# Side-chain changes in a minibinder against the mannose-specific EIIAB component

The target is the PTS system mannose-specific EIIAB component.

Target sequence: MSMEIRLVRIDDRLIHGQVVTVWAKVTKVNRILVVSDEVAQDIMRKTLLKHAAPPGVNVNVITIDKMISIYDDPTFNTFKSMLLFTNPRDVRRVVEGGVSFDSINIGGMSFSDGKKMITNAVAVNHHDIQDLHYLNEQGIDLEIRKVVTDNKVYMMDLLKKEGTV

Starting binder sequence: SKEAAIRYWKSRVNEIVDIFNGYYDPGNPPAYPYKRDMQRTKREKDAALRARDVPAMKRLIIQAWLVAIGFMALVKRQRQ

Computed backbone of the complex, before any changes:
Amino acid sequence: MSMEIRLVRIDDRLIHGQVVTVWAKVTKVNRILVVSDEVAQDIMRKTLLKHAAPPGVNVNVITIDKMISIYDDPTFNTFKSMLLFTNPRDVRRVVEGGVSFDSINIGGMSFSDGKKMITNAVAVNHHDIQDLHYLNEQGIDLEIRKVVTDNKVYMMDLLKKEGTV
Amino acid sequence: SKEAAIRYWKSRVNEIVDIFNGYYDPGNPPAYPYKRDMQRTKREKDAALRARDVPAMKRLIIQAWLVAIGFMALVKRQRQ
Repeated sequence: MSMEIRLVRIDDRLIHGQVVTVWAKVTKVNRILVVSDEVAQDIMRKTLLKHAAPPGVNVNVITIDKMISIYDDPTFNTFKSMLLFTNPRDVRRVVEGGVSFDSINIGGMSFSDGKKMITNAVAVNHHDIQDLHYLNEQGIDLEIRKVVTDNKVYMMDLLKKEGTV
Repeated sequence: SKEAAIRYWKSRVNEIVDIFNGYYDPGNPPAYPYKRDMQRTKREKDAALRARDVPAMKRLIIQAWLVAIGFMALVKRQRQ
């Protein structure tokens, strides 16, 4: 029996403003799992994120390997989870480890040197594009929305327009 | 490198400020001036960034964290 995953979201700002609170309400999750080796090793960031939990929702910060190990563990069958990642490579890592879901919401991928803006909220580099293609090839839909009420913009449509970068 | 460290610490302070701002309600400010303390911390961070002062940025992360945690602990107590 596998964990119920109600939302997989990439947002490199993790929990900010009321955006994650609204997503948690609409999806009716009881758990937000921040999946990141980097964040899991940082006690200050973990403490901050756990305090930022929306009402009625618990936040845990876990490693990639831990996410893979608990996905099929019956102990966690009561979790109705949102998975929150900072980047596409980490999503690819859990998929390679056997975690399964049908879609990814891309809420934000911030600009930095070497990245190209695809929308006003999403910048990608060549490595991001490779990982997004991998995820799409697994049958996973990649949709861009910052807030629940935005119209979906499909990542693969945008990547076709830009050519493969 | 020094540029990579500066970008890292800048991002860590900005993350704390973003979370604080998501919880702060200017229409119902607490008696303790958390907003003022966070604004001062942000100004000090901007100055440390301009000076490329990595030790100051590391100290300011702790300062920002303490302000944010103190405020969020207050908010959680009021929800009980």

Every structure and outcome here is a prediction, and none rests on a binding measurement.

## Around target Met44 and Arg45

Changing binder Glu15 to Leu and Ile61 to Gln leaves predicted binding about the same, so the starting binder remains the parent sequence. Leu15 gives up a salt bridge to target Arg45 but packs against that residue, while Gln61 touches target Met44 as isoleucine does. A new salt bridge from binder Arg12 to target Asp42 may offset the lost one.

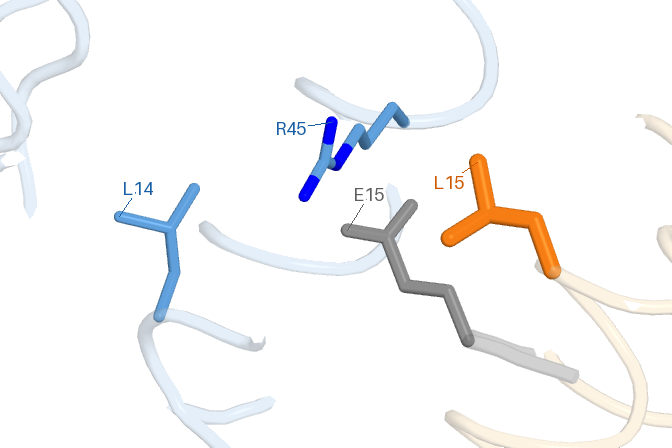
Glu15 to Leu near target Leu14 and Arg45, with the old side chain gray, the new one orange and target residues blue. In every panel, a dashed line is a polar contact in that particular model; some don't hold up in repeat predictions, and the text doesn't count them.

Binder Trp65 to Leu also makes little predicted difference and is not kept. Tryptophan lies against target Met44 and Thr47 and hydrogen-bonds to the Met44 backbone, whereas leucine meets target Leu48. The exchange appears roughly even.

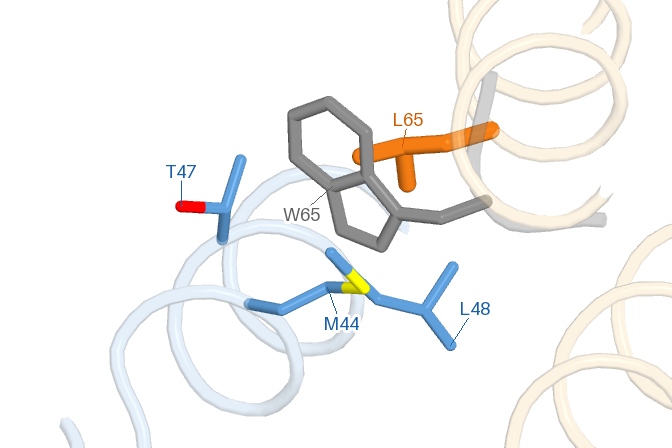
Trp65 to Leu beside target Met44, Thr47 and Leu48.

## The binder's first helix and the target loop from Arg13

Binder Gly22 to Ala is predicted to destabilize the complex. The glycine backbone hydrogen-bonds to target Gln18, and so close an approach may leave no room for a methyl group. The mutant cannot be placed reliably on the target, so this remains an inference.

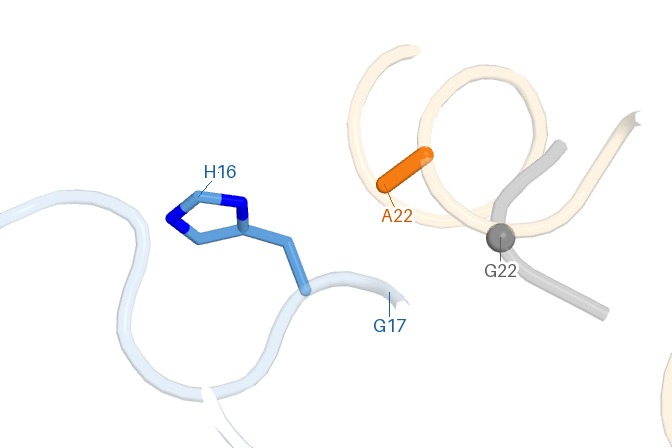
Gly22 to Ala beside target His16 and Gly17.

Combining binder Trp9 to Tyr with Trp65 to Leu gives a predicted loss and an uncertain binding mode. Since Leu65 alone is neutral, suspicion falls on Tyr9 or the combination. Trp9 has no consistent target contact in the parent sequence, so contacts do not explain the result.

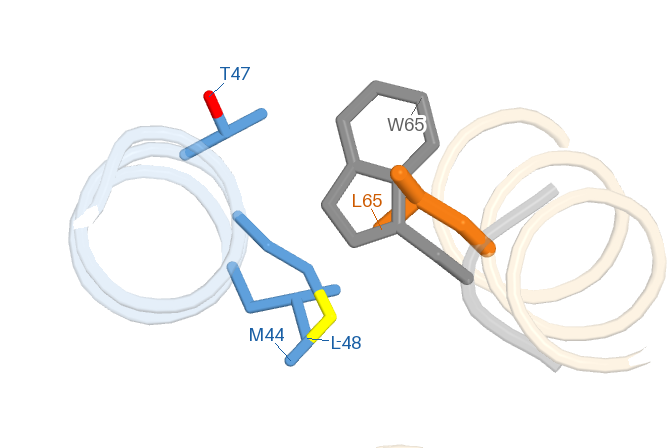
Trp65 to Leu, one of the paired mutations, with target Met44, Thr47 and Leu48.

With Asp18 to Leu and Gly22 to Ile, the binder is predicted to bind much more weakly. No dependable arrangement emerges, but leucine cannot retain the aspartate's salt bridge to target Arg13, and isoleucine adds bulk where the backbone meets target Gln18. Either or both could be responsible.

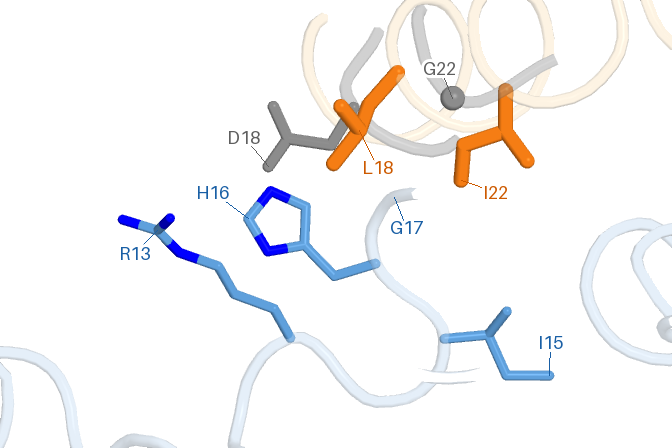
Asp18 to Leu and Gly22 to Ile facing target Arg13, Ile15, His16 and Gly17.

Binder Ile19 to Tyr with Lys76 to His brings a large predicted loss, leaving the mutant's placement unclear. In the parent sequence, Ile19 rests on target Leu48, and Lys76 lies against target His51 and hydrogen-bonds to its backbone. Tyrosine may be too bulky, or histidine too short, to preserve these contacts.

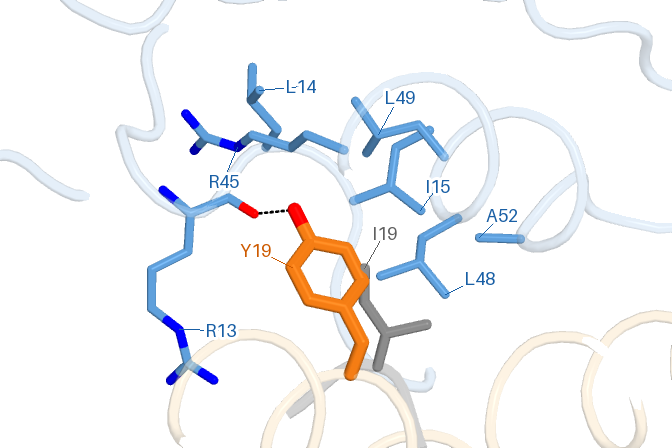
Ile19 to Tyr among target residues including Ile15, Leu48, Leu49 and Ala52.

Binder Asp18 to Gln is predicted to destabilize the complex. The mutant's contacts are uncertain, but a neutral amide cannot form the salt bridge to target Arg13. Both mutants that remove this charge fare worse, suggesting that it matters.

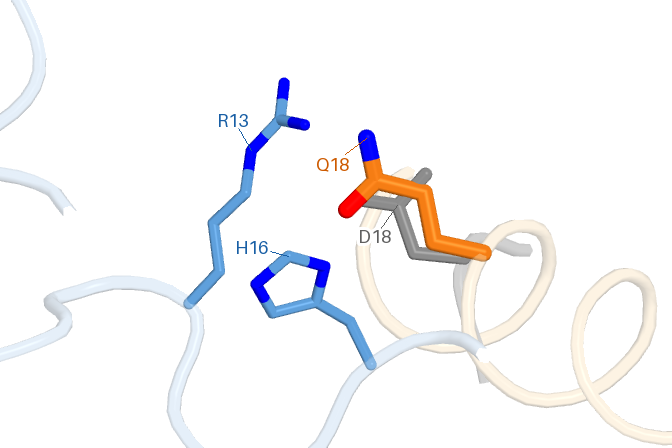
Asp18 to Gln near target Arg13 and His16.

The binder carrying Glu15 to Asn is predicted to bind more weakly, with no well-defined position on the target. Losing the salt bridge to target Arg45 is probably only part of the reason, because the Leu15 double mutant tolerates that. Short, polar asparagine may supply neither glutamate's charge nor leucine's packing.

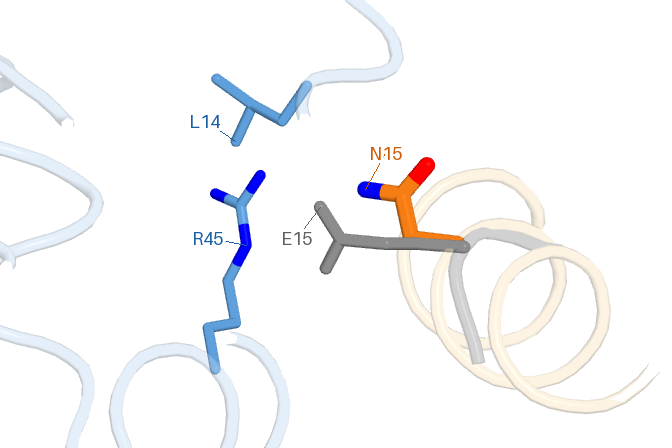
Glu15 to Asn, overlaid on the parent's pose, near target Leu14 and Arg45.

## Along the target helix from Met44 to Ala52

Binder Ala68 to Phe is predicted to stabilize the complex greatly, and this mutant becomes the parent sequence. Alanine only grazes target Leu48, while the ring spans target Leu48, His51 and Ala52, probably filling underused space. The binder also shifts: its Tyr8 reaches target Asp42, and its Trp9 and Arg12 reach target Met44. In exchange, binder Tyr23 and Trp65 lose hydrogen bonds to the backbones of target Ala53 and Met44, respectively.

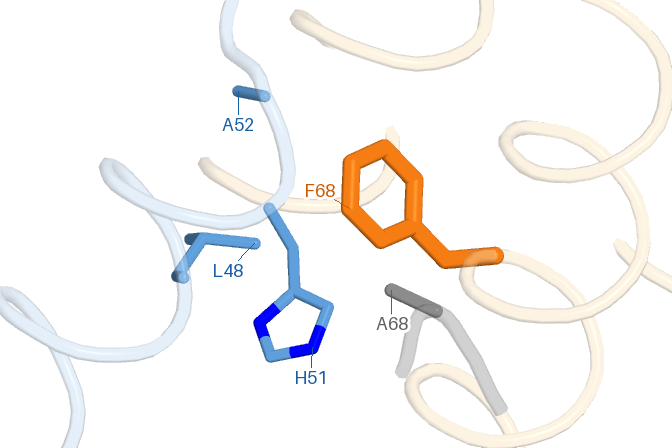
Ala68 to Phe against target Leu48, His51 and Ala52.

Changing binder Arg12 to Lys and Phe68 to Met produces a large predicted loss and no trustworthy model of the contacts. Flexible methionine may cover the target helix less well than the flat ring. Lysine could also disturb the packing of Arg12 against target Met44 and Arg45, and the two effects cannot be separated.

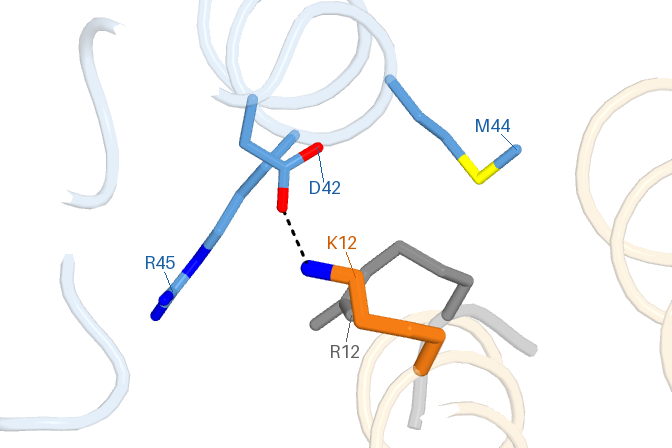
Arg12 to Lys near target Asp42, Met44 and Arg45.

Binder Trp65 to Leu with Arg79 to Ala yields a large predicted gain, and both enter the parent sequence. Leu65 keeps only Leu48 of the tryptophan's target partners, Thr47, Leu48 and His51, while Ala79 still touches target Pro55. Binder Asp18 gains a hydrogen bond to the target Gly17 backbone, and binder Ile19 reaches target Ile15. Smaller side chains may let the binder settle against that loop. Leu65 is neutral in the starting binder, so the gain could reflect Ala79, the presence of Phe68, or the combination.

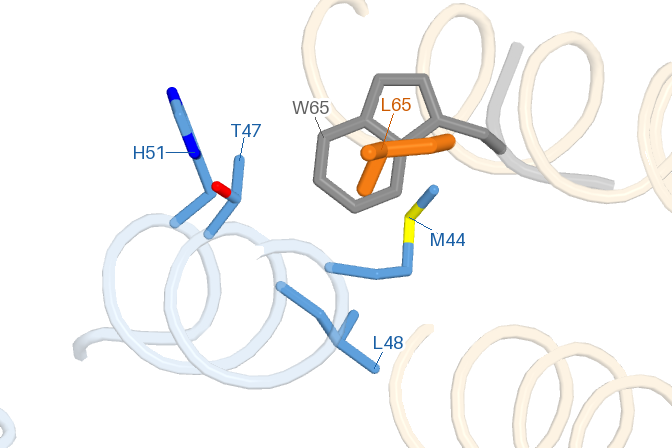
Trp65 to Leu beside target Met44, Thr47, Leu48 and His51.

Binder Tyr23 to Met is predicted to destabilize the complex severely. Tyrosine hydrogen-bonds to the backbone of target Ala52 and leans on target Pro54, whereas methionine merely brushes target Gly17, Gln18 and Ala52. Hydrophobic character alone seems a poor substitute for a rigid ring tipped with a hydroxyl.

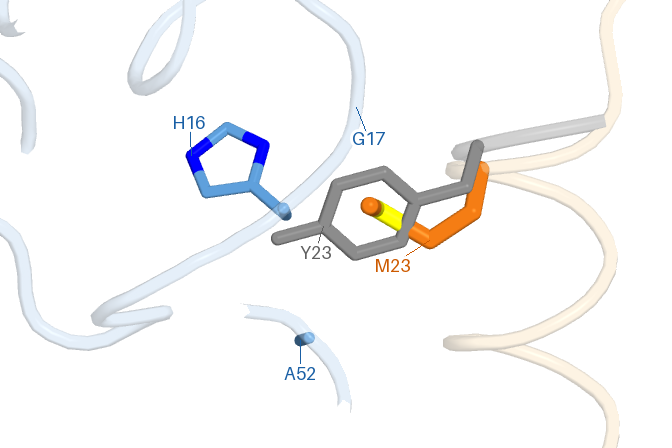
Tyr23 to Met, with the old binder overlaid on the new pose, near target His16, Gly17 and Ala52.

With Lys45 to Phe and Ile61 to Ala, the binder is predicted to bind more tightly, and both mutations are carried forward. Binder position 45, on the second helix, has no lasting target contact before or after. Ala61 largely withdraws from target Met44, which binder Trp9, Arg12 and Leu65 now contact. That repacking may explain the gain, though neither mutation can be credited alone.

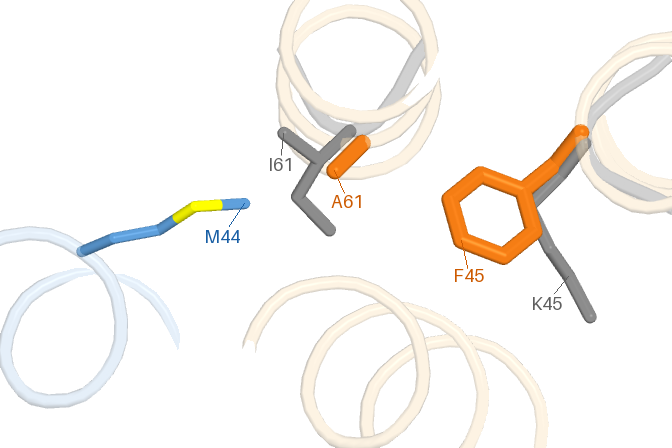
Binder Ile61 to Ala and Lys45 to Phe, shown with target Met44.

Binder Ile16 to Lys causes a large predicted loss. Lysine still lies against target Leu48, but placing a charge on this nonpolar surface probably carries a desolvation cost. The salt bridge from binder Asp18 to target Arg13 also disappears, as does the contact of binder Arg12 with target Met44.

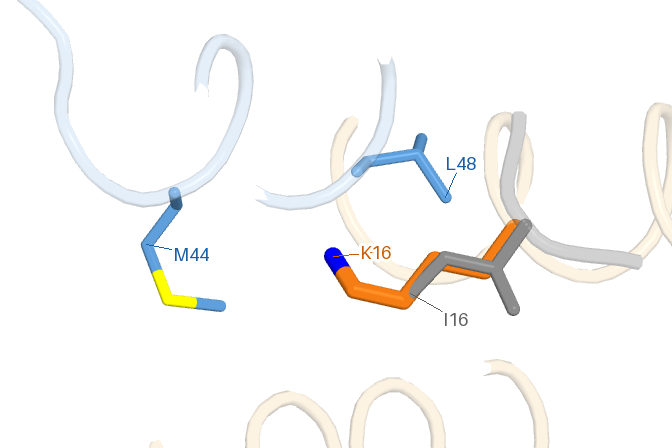
Ile16 to Lys beside target Met44 and Leu48.

## The flanks at target Met44 and Pro55

Binder Ala61 to Tyr leaves predicted stability essentially unchanged, and alanine stays. The ring packs against target Met44, but binder Arg12 loses its own contact there, so one interaction may simply replace another.

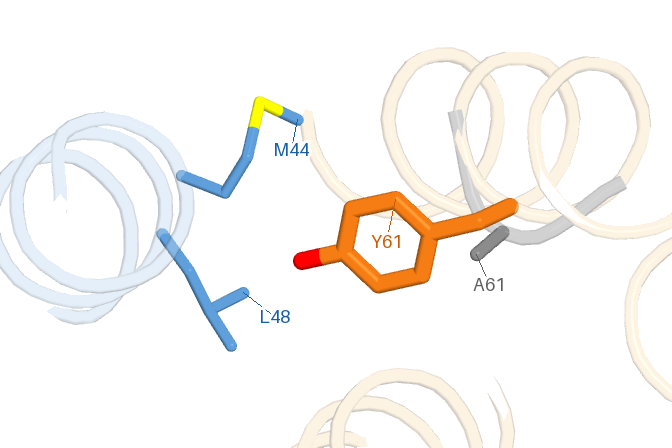
Ala61 to Tyr near target Met44 and Leu48.

Binder Arg12 to Lys with Leu65 to Tyr is predicted to destabilize the complex. Lys12 trades packing against the like-charged target Arg45 for a salt bridge to target Asp42. Tyr65 retains leucine's partners and adds a hydrogen bond to target His51. These additions look attractive, but binder Ile19 loses target Ile15 and binder Tyr23 loses target Pro54, which may outweigh them.

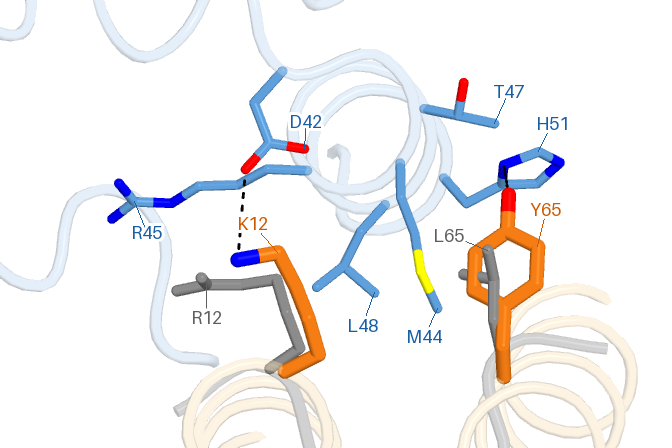
Arg12 to Lys and Leu65 to Tyr with target Asp42, Met44, Arg45, Thr47, Leu48 and His51.

The binder carrying Lys76 to Trp is predicted to bind far more weakly. Tryptophan keeps the hydrogen bond to the target His51 backbone, adds one to that of target Ala53, and covers target Ala53, Pro54 and Pro55. However, binder Ile19 and Tyr23 lose their packing against target Ala52 and Pro54, and binder Gly22 loses its hydrogen bond to target Gln18. The large ring may gain its contacts at the first helix's expense.

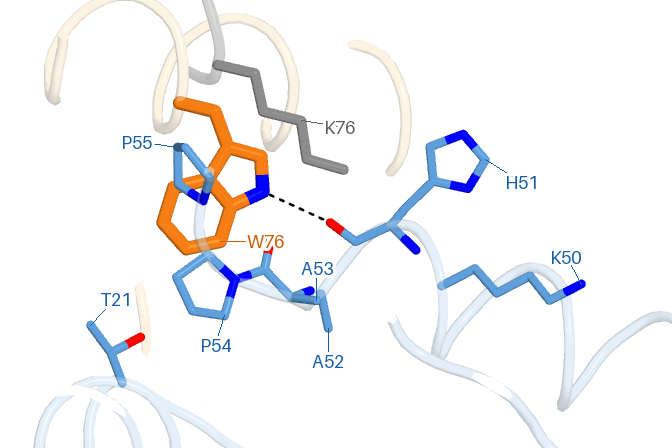
Lys76 to Trp near target Thr21 and the stretch from Lys50 to Pro55.

Binder Ala61 to Phe is predicted to bind about as tightly as the parent sequence and is not adopted. The ring meets target Met44 while binder Arg12 and Leu65 let go of it. As with tyrosine, extra bulk seems only to redistribute the packing.

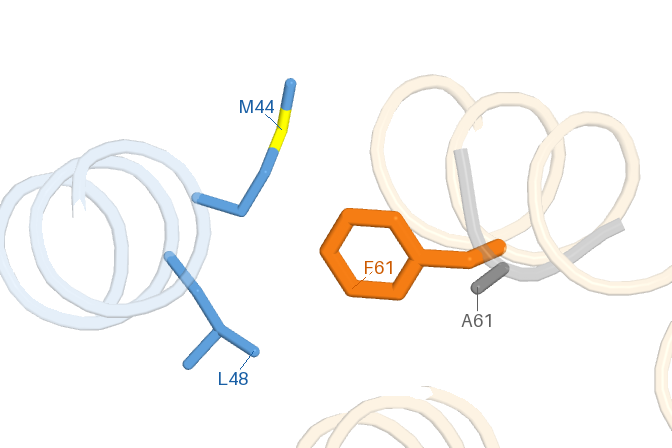
Ala61 to Phe near target Met44 and Leu48.

## The whole interface

The best design carries Lys45 to Phe, Ile61 to Ala, Trp65 to Leu, Ala68 to Phe and Arg79 to Ala. It is predicted to bind much more tightly than the starting binder, through a confidently modelled interface.

Final binder sequence: SKEAAIRYWKSRVNEIVDIFNGYYDPGNPPAYPYKRDMQRTKREFDAALRARDVPAMKRLAIQALLVFIGFMALVKRQAQ

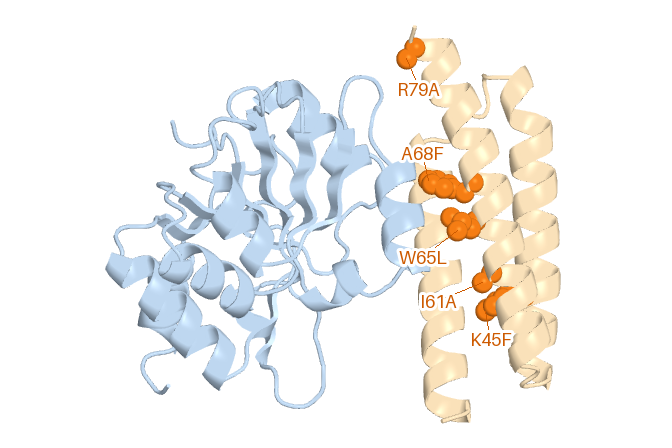
The final complex, with the target pale blue, the binder pale orange and side chains that differ from the start as orange spheres.

The predictions favor nonpolar coverage of the target helix around Leu48, supplied by binder Ile16, Ile19, Leu65 and Phe68. The aromatic ring at 68 is the clearest single gain. Around this core, they favor an acid at binder position 18 for target Arg13, glycine at 22 beside target Gln18, and tyrosine at 23 for target Ala52 and Pro54. Binder position 15 appears to need either a salt bridge or packing with target Arg45, while binder Lys76 suits the backbone of target His51. Alanine suffices at binder positions 61 and 79, and a ring at 61 adds no predicted benefit.

In the binder, the predictions argue against lysine at 16, a neutral residue at 18, any side chain at 22, asparagine at 15, methionine at 23 and tryptophan at 76. They favor packing that leaves the first helix seated against the target's loops.